The target was a DUF2442 domain-containing protein from the Terrabacteria group.

Target sequence: MIPKLFQVKPLEGYRLLLEYSNGEKRILDTSYWLEKPMYQELKNVTLFNTVKISGITVMWVNGQDIAPDDLYEYSLPVAVSVII

Starting nanobody, numbered sequentially along the chain: QVQLQESGGGLVQAGGSLRLSCAASGTLSDFNNTGWYRQAPGKERELVAGINNGGNTLYADSVKGRFTISRDNAKNTVYLQMNSLKPEDTAVYYCAVGNWFSGSSTDDVDYWGQGTQVTVSS

Modelled complex:
Amino acid sequence: MIPKLFQVKPLEGYRLLLEYSNGEKRILDTSYWLEKPMYQELKNVTLFNTVKISGITVMWVNGQDIAPDDLYEYSLPVAVSVII
Amino acid sequence: QVQLQESGGGLVQAGGSLRLSCAASGTLSDFNNTGWYRQAPGKERELVAGINNGGNTLYADSVKGRFTISRDNAKNTVYLQMNSLKPEDTAVYYCAVGNWFSGSSTDDVDYWGQGTQVTVSS
């Protein structure tokens, strides 16, 4: 029952602002992934800010992505998160 | 650089339909979203509909079920089919390209068209 992801915006502090097609907005703190060796390139802020929608998830210019279920499950609704 | 040209606006009776087109020149692949905003006299520019690079869509609540956004990638053109038009839909409609579309702000829109007037008479 996960809605379809519509858009993504990088925020300060390696966070992602996500909006789904049902209008739901969520913020994902990517720290969990950045601790993994596979994702450590994303600590480069210029690279982190390349994030774009790719199909039903996000992808960075280096080809890395995050599983669509993880985007939703690990993110928090905007009502409990700081909004830029 | 992206340039956007709207067409298809005009005068229509309430309950009628119009189809807006937005022809883009330049490279859209660097942007997540293409879509439509509108601005009625005396009001802020507001999001109407967006379509992302994966084909998924988002609509303002006021137009859901009446408006449909679509894209023809071969023609680099985005359409807004507007059905069951109401006088409150009267506005200048702007094609927009950017990475984040907000119902409350236009700060993240990167490119705008010149606008096309839609007038819905009662």

All structures and changes in binding described here came from computation, and none was measured.

The first variant, N32Q+N33L+S104G, was predicted to strengthen binding and became the parent sequence. In CDR1, Gln32 kept the contact with target Lys52 and the hydrogen bond to the backbone of target Ile53, though it no longer packed against Ile53. Leu33 stayed against target Phe6 and traded a hydrogen bond to Gln7 for packing, plausibly suiting the aromatic ring better than asparagine had. In CDR3, position 104 made no lasting contact either way, and Trp100 lost touch with target Glu19. No single substitution could be credited.

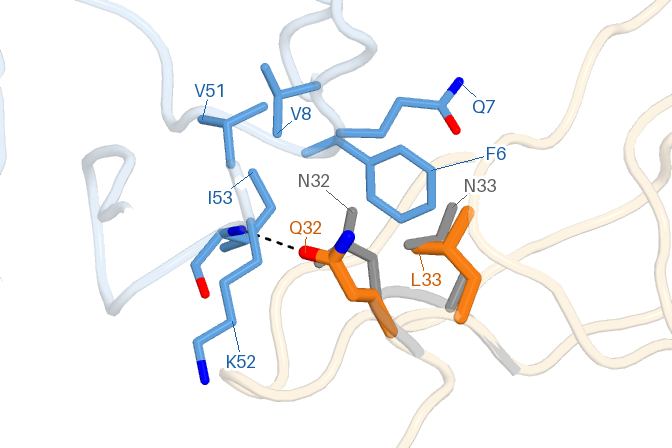
N32Q+N33L near target Phe6, Gln7, Lys52 and Ile53, with old side chains in gray, new ones in orange and target residues in blue. In every panel, a dashed line is a polar contact in that particular model; the text goes by what most predictions agree on, which may be fewer bonds.

G54V+N99T strengthened predicted binding further, and both substitutions were carried forward. Gly54 in CDR2 had made no stable contact, whereas valine rested against target Gly55, perhaps covering backbone that a glycine leaves exposed. Position 99 in CDR3 only grazed the target before and after, and binder Trp100 regained its contact with target Glu19.

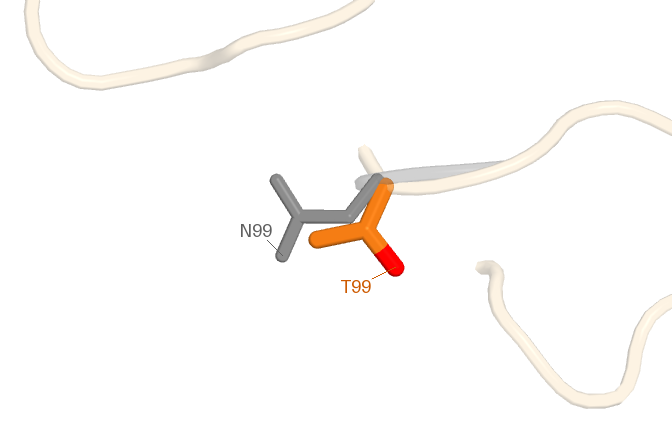
N99T in the binder, with no target residue near enough to be drawn.

N56T+D108Y was predicted to weaken binding greatly. In the parent sequence, Asn56 of CDR2 lay against target Lys4 and hydrogen-bonded to the Leu5 backbone, while Asp108 of CDR3 formed a salt bridge with target Lys9. The variant could not be placed reliably on the target. Losing the amide, the negative charge or both may have been responsible.

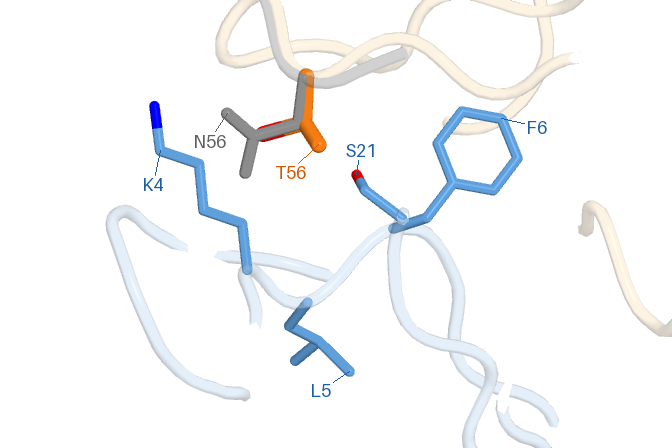
N56T overlaid on the parent pose, beside target Lys4, Leu5, Phe6 and Ser21.

With I51S+L58W+F101M, predicted binding fell sharply. Leu58 in CDR2 had nestled against target Phe6, Glu19 and Ser21, and the backbone of Phe101 in CDR3 had hydrogen-bonded to target Gln7. The nanobody now sat differently, with Trp58 on target Met38 and Met101 against target Met38, Gln64 and Asp65, while binder position 51 lost its faint contact with Phe6. Tryptophan may have been too large for the original site.

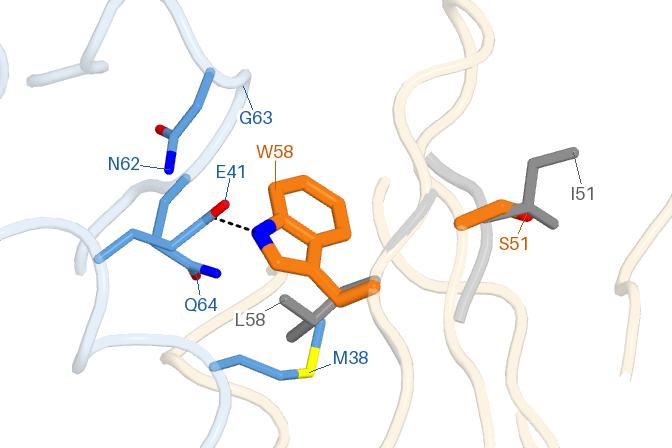
L58W+I51S near target Met38, Glu41 and Gln64, with the parent binder overlaid on the variant's pose.

L58F alone weakened predicted binding severely. No dependable pose emerged to replace the one in which leucine met target Phe6, Glu19 and Ser21. Since phenylalanine is also hydrophobic, the likely problem was the size and flat shape of its ring.

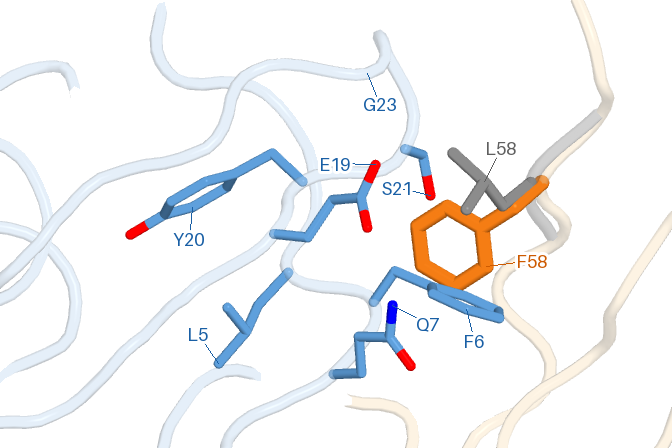
L58F superimposed on the parent pose, among target Phe6, Glu19 and Ser21.

For N56W+W100I, the prediction was much weaker binding. Binder Trp100 had spread across target Gln7, Val8, Lys9, Leu17, Leu18 and Glu19, a stretch of strand surface that isoleucine could hardly cover. The variant also lacked the Asn56 amide that had bonded to the backbone of target Leu5. Its pose was uncertain, and the two effects could not be separated.

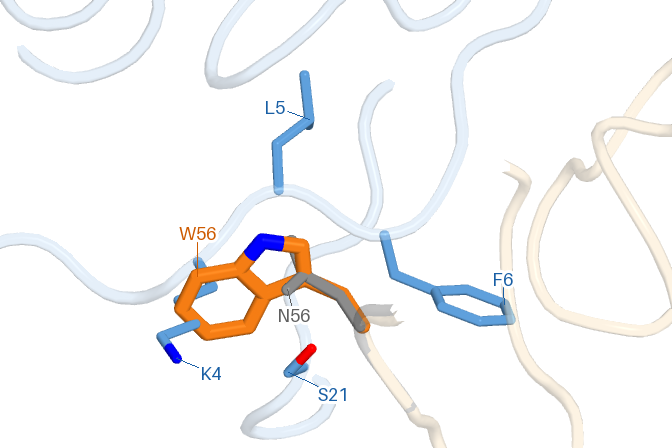
N56W placed on the parent pose, next to target Lys4, Leu5, Phe6 and Ser21.

D108P was predicted to weaken binding. The salt bridge to target Lys9 disappeared, proline found no lasting contact in its place, and binder Trp100 slipped off target Glu19. The lost charge pair was the simplest explanation, although proline may also have reshaped CDR3.

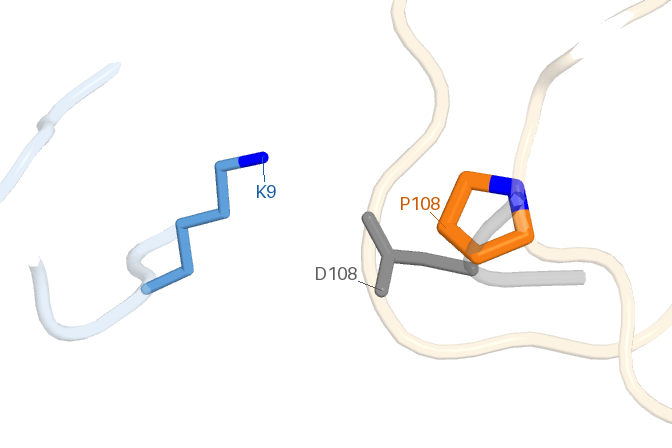
D108P shown with target Lys9.

V54K brought a large predicted loss of binding. Lysine lay against target Gly55 just as valine had, so the contacts did not explain the result. One possibility was that a long, charged side chain was costly to hold against this patch without an acidic partner.

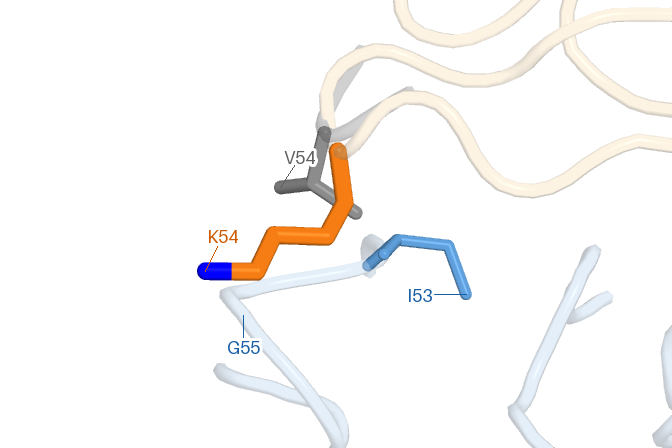
V54K beside target Ile53 and Gly55.

L33F+N52D was predicted to weaken binding drastically. Leu33 had rested on target Phe6 and Gln7, while Asn52 in CDR2 had packed against Phe6 and hydrogen-bonded to the target backbone at Leu5 and Phe6. The variant had no trustworthy pose. Aspartate cannot donate hydrogen bonds as asparagine does, and phenylalanine may have crowded target Phe6, but neither cause was isolated.

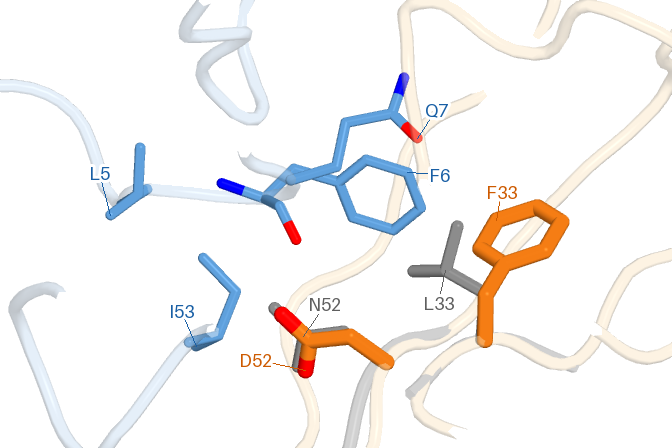
N52D+L33F overlaid on the parent pose, with target Leu5, Phe6, Gln7 and Ile53.

Predicted binding weakened with I51R. This CDR2 position merely brushed target Phe6 with either side chain, which left the contacts uninformative. The equivalent isoleucine usually points into a nanobody's core, so arginine may have disturbed the loop's support.

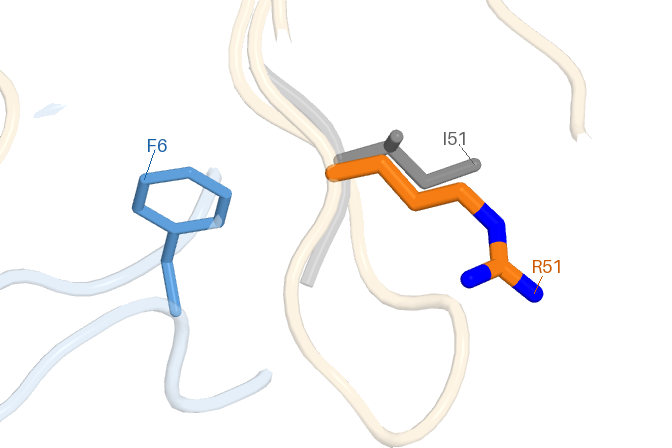
I51R near target Phe6.

The variant L33F+I51L+N56Y was expected to bind far more weakly. It put aromatic rings where Leu33 had met target Phe6 and Gln7 and where Asn56 had met target Lys4 and Leu5, alongside a conservative change at the marginal position 51. With no reliable placement of the binder, crowding and a lost hydrogen bond remained only possible explanations.

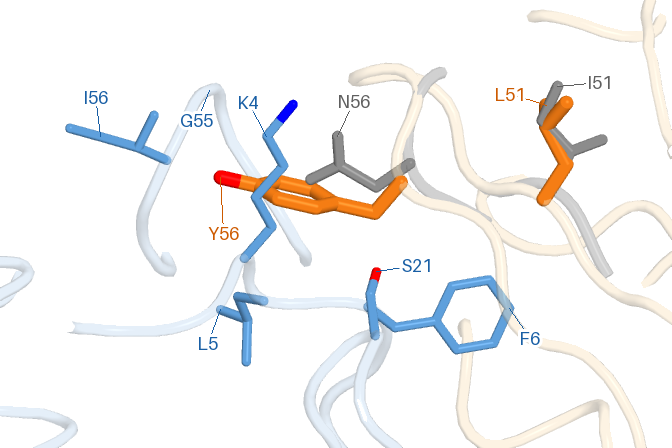
N56Y+I51L superimposed on the parent pose, near target Lys4, Leu5, Phe6 and Ser21.

On its own, N52Y greatly weakened predicted binding. It removed the compact amide that had reached the backbone of target Leu5 and Phe6, and no convincing pose remained. A tyrosine ring probably could neither fit so close to the target's main chain nor reproduce those hydrogen bonds.

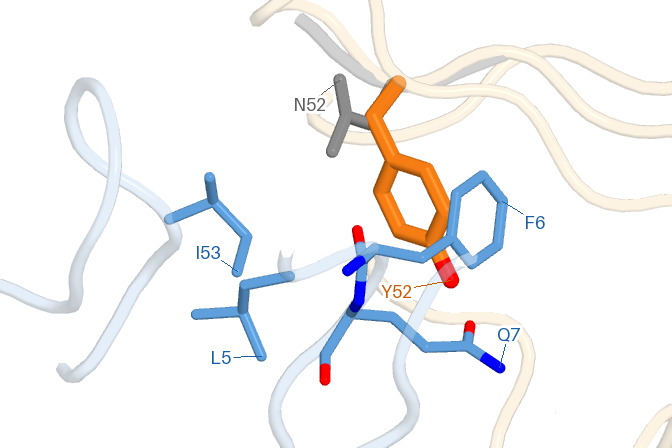
N52Y placed on the parent pose, beside target Leu5, Phe6, Gln7 and Ile53.

L58V was predicted to weaken binding by a wide margin. Valine still touched target Phe6 and Ser21 but no longer reached Glu19. Taken with the phenylalanine result, this suggested a closely fitted site, where a shorter side chain could be very costly, as could a bulkier one.

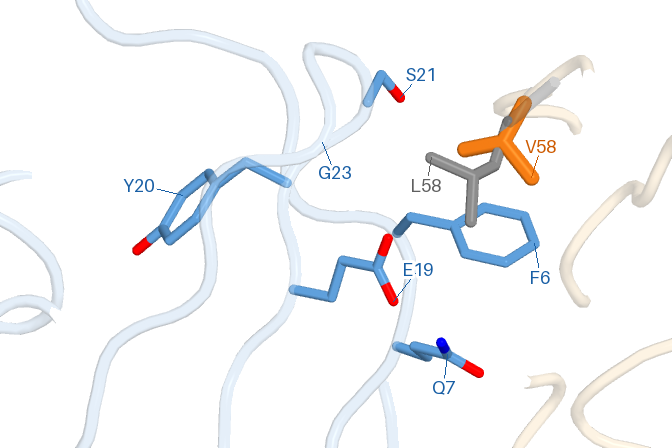
L58V among target Phe6, Glu19, Tyr20 and Ser21.

Weaker binding was predicted for N56S+L58I. Ile58, like valine, kept target Phe6 and Ser21 and lost Glu19, hinting that leucine's branching pattern mattered as well as its size. Ser56 only skimmed the target and lacked the hydrogen bond to Leu5, and the backbone of binder Thr57 lost its bond to target Ser21.

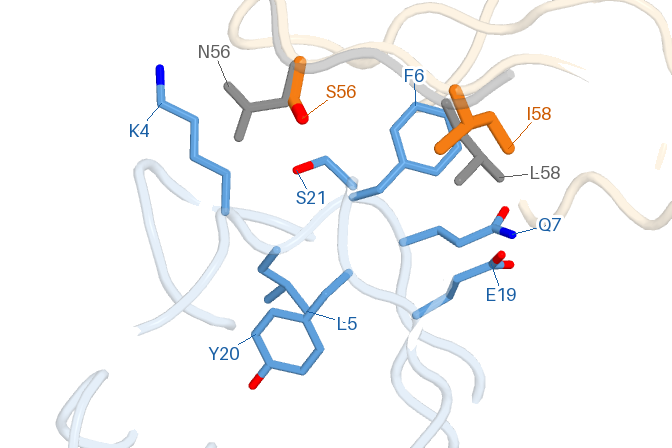
L58I+N56S with target Lys4, Leu5, Phe6, Glu19 and Ser21.

Q32Y+N56F+T99L weakened binding in the prediction. Tyr32 left target Lys52, which binder Phe31 contacted instead, and Leu99 stayed peripheral. Phe56 lay against target Lys4 and Ile56, so a ring could be accommodated there, but the hydrogen bond to target Leu5 was gone. So was the bond from binder Asn53 to the backbone of target Ile53, and the new packing apparently did not repay these losses.

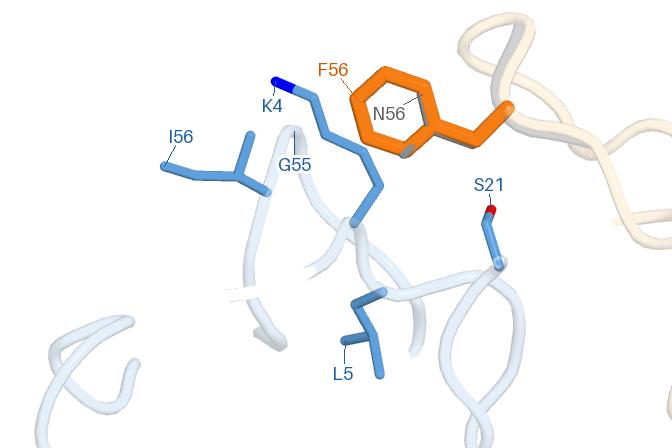
N56F near target Lys4, Leu5, Gly55 and Ile56.

A steep drop in predicted binding followed N52R+N56G+L58Y. These substitutions removed both CDR2 asparagines that had bonded to the target backbone around Leu5 and Phe6, along with the leucine fitted against Phe6, Glu19 and Ser21. The binder's position could not be established, in keeping with the earlier single substitutions to larger residues at 52 and 58.

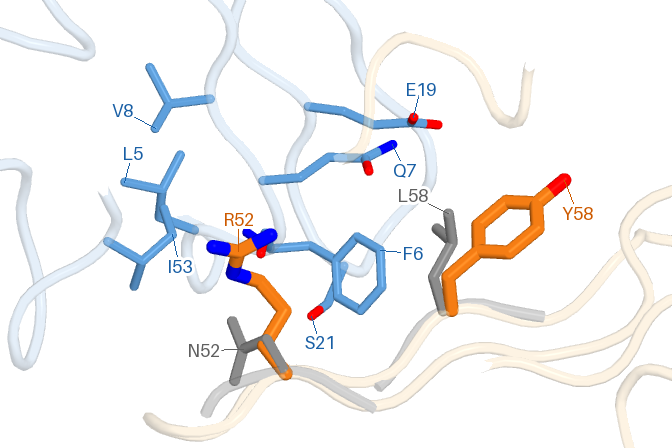
N52R+L58Y overlaid on the parent pose, with target Leu5, Phe6, Glu19 and Ser21.

V54S+W100L was predicted to weaken binding heavily. Ser54 stayed against target Gly55 and added a hydrogen bond to its backbone, but binder Asn53 lost its bond to target Ile53. Leu100 made only glancing contact with target Phe6, Gln7 and Glu19. The loss of tryptophan's broad footprint seemed the likeliest cause, though it was not tested alone.

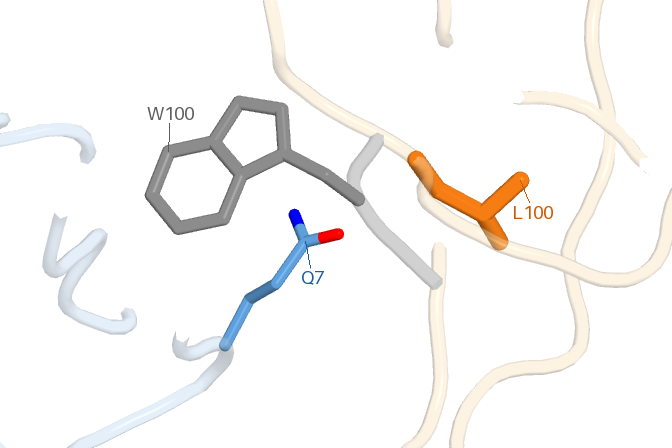
W100L near target Gln7, with the parent binder overlaid on the variant's pose.

N53V was predicted to strengthen binding, and this variant became the parent sequence. In CDR2, asparagine's hydrogen bond to the backbone of target Ile53 gave way to valine packing against that residue, and binder Gln32 regained its own packing on Ile53. Nonpolar contact with the isoleucine was probably worth more than a hydrogen bond that had to compete with water.

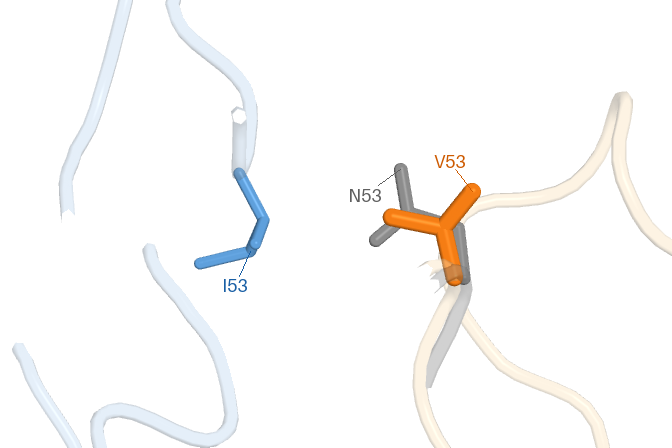
N53V beside target Ile53.

Against that new parent sequence, V54I+T57P+D108E weakened predicted binding. Ile54 still met target Gly55, the Pro57 backbone still bonded to target Ser21, and Glu108 still paired with target Lys9. The only contact lost was between binder Trp100 and target Glu19, so the contacts explained little and did not single out a substitution.

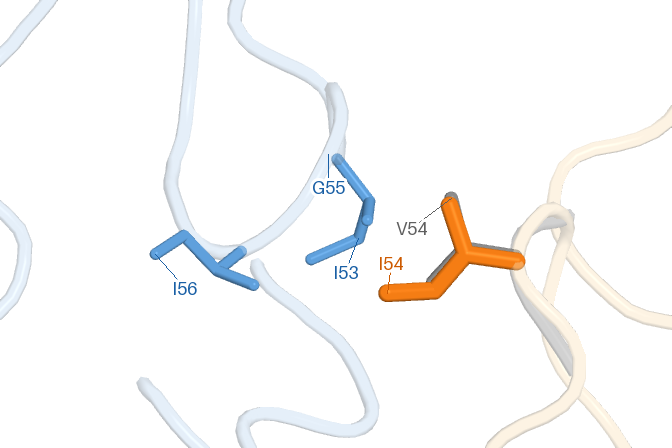
V54I near target Ile53, Gly55 and Ile56.

The best design overall carried N32Q+N33L+N53V+G54V+N99T+S104G. It was predicted to bind far more strongly than the starting nanobody, and its interface was modelled with confidence.

Final sequence: QVQLQESGGGLVQAGGSLRLSCAASGTLSDFQLTGWYRQAPGKERELVAGINVVGNTLYADSVKGRFTISRDNAKNTVYLQMNSLKPEDTAVYYCAVGTWFSGGSTDDVDYWGQGTQVTVSS

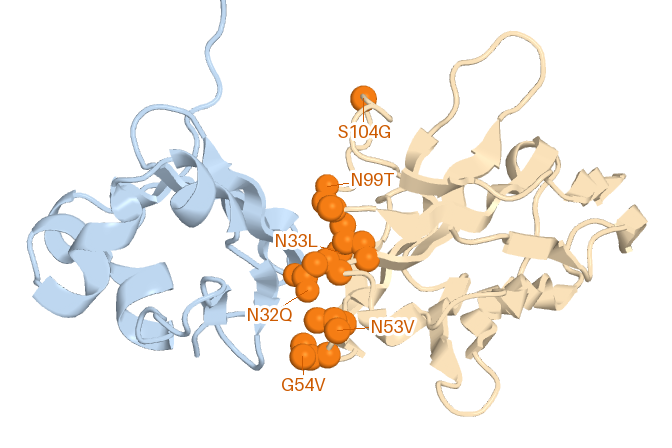
The whole final complex, with the target in pale blue, the binder in pale orange and side chains that differ from the start as orange spheres.

Taken together, the predictions favored a binder that combined hydrogen bonds to the target's backbone with closely fitted packing. In CDR2, that meant a small amide at Asn52 for target Leu5 and Phe6, and leucine at 58 for target Phe6, Glu19 and Ser21. In CDR3, it meant an acidic residue at 108 opposite target Lys9. The amide of Asn56 and the broad ring of Trp100 also appeared important, although they were only ever replaced alongside other residues. Binder Thr57 and Phe101 contributed through their backbones, bonding to target Ser21 and Gln7 respectively.

Around this core, the predictions favored modest nonpolar side chains: most clearly Val53 against target Ile53 and, as parts of combined substitutions, Val54 against target Gly55 and Leu33 against target Phe6. Gln32 supplied packing and a hydrogen bond beside them. The predictions disfavored aromatic residues at binder positions 52 and 58, valine at 58, lysine at 54, arginine at 51 and proline at 108, as well as every variant that replaced Asn56 or shrank Trp100.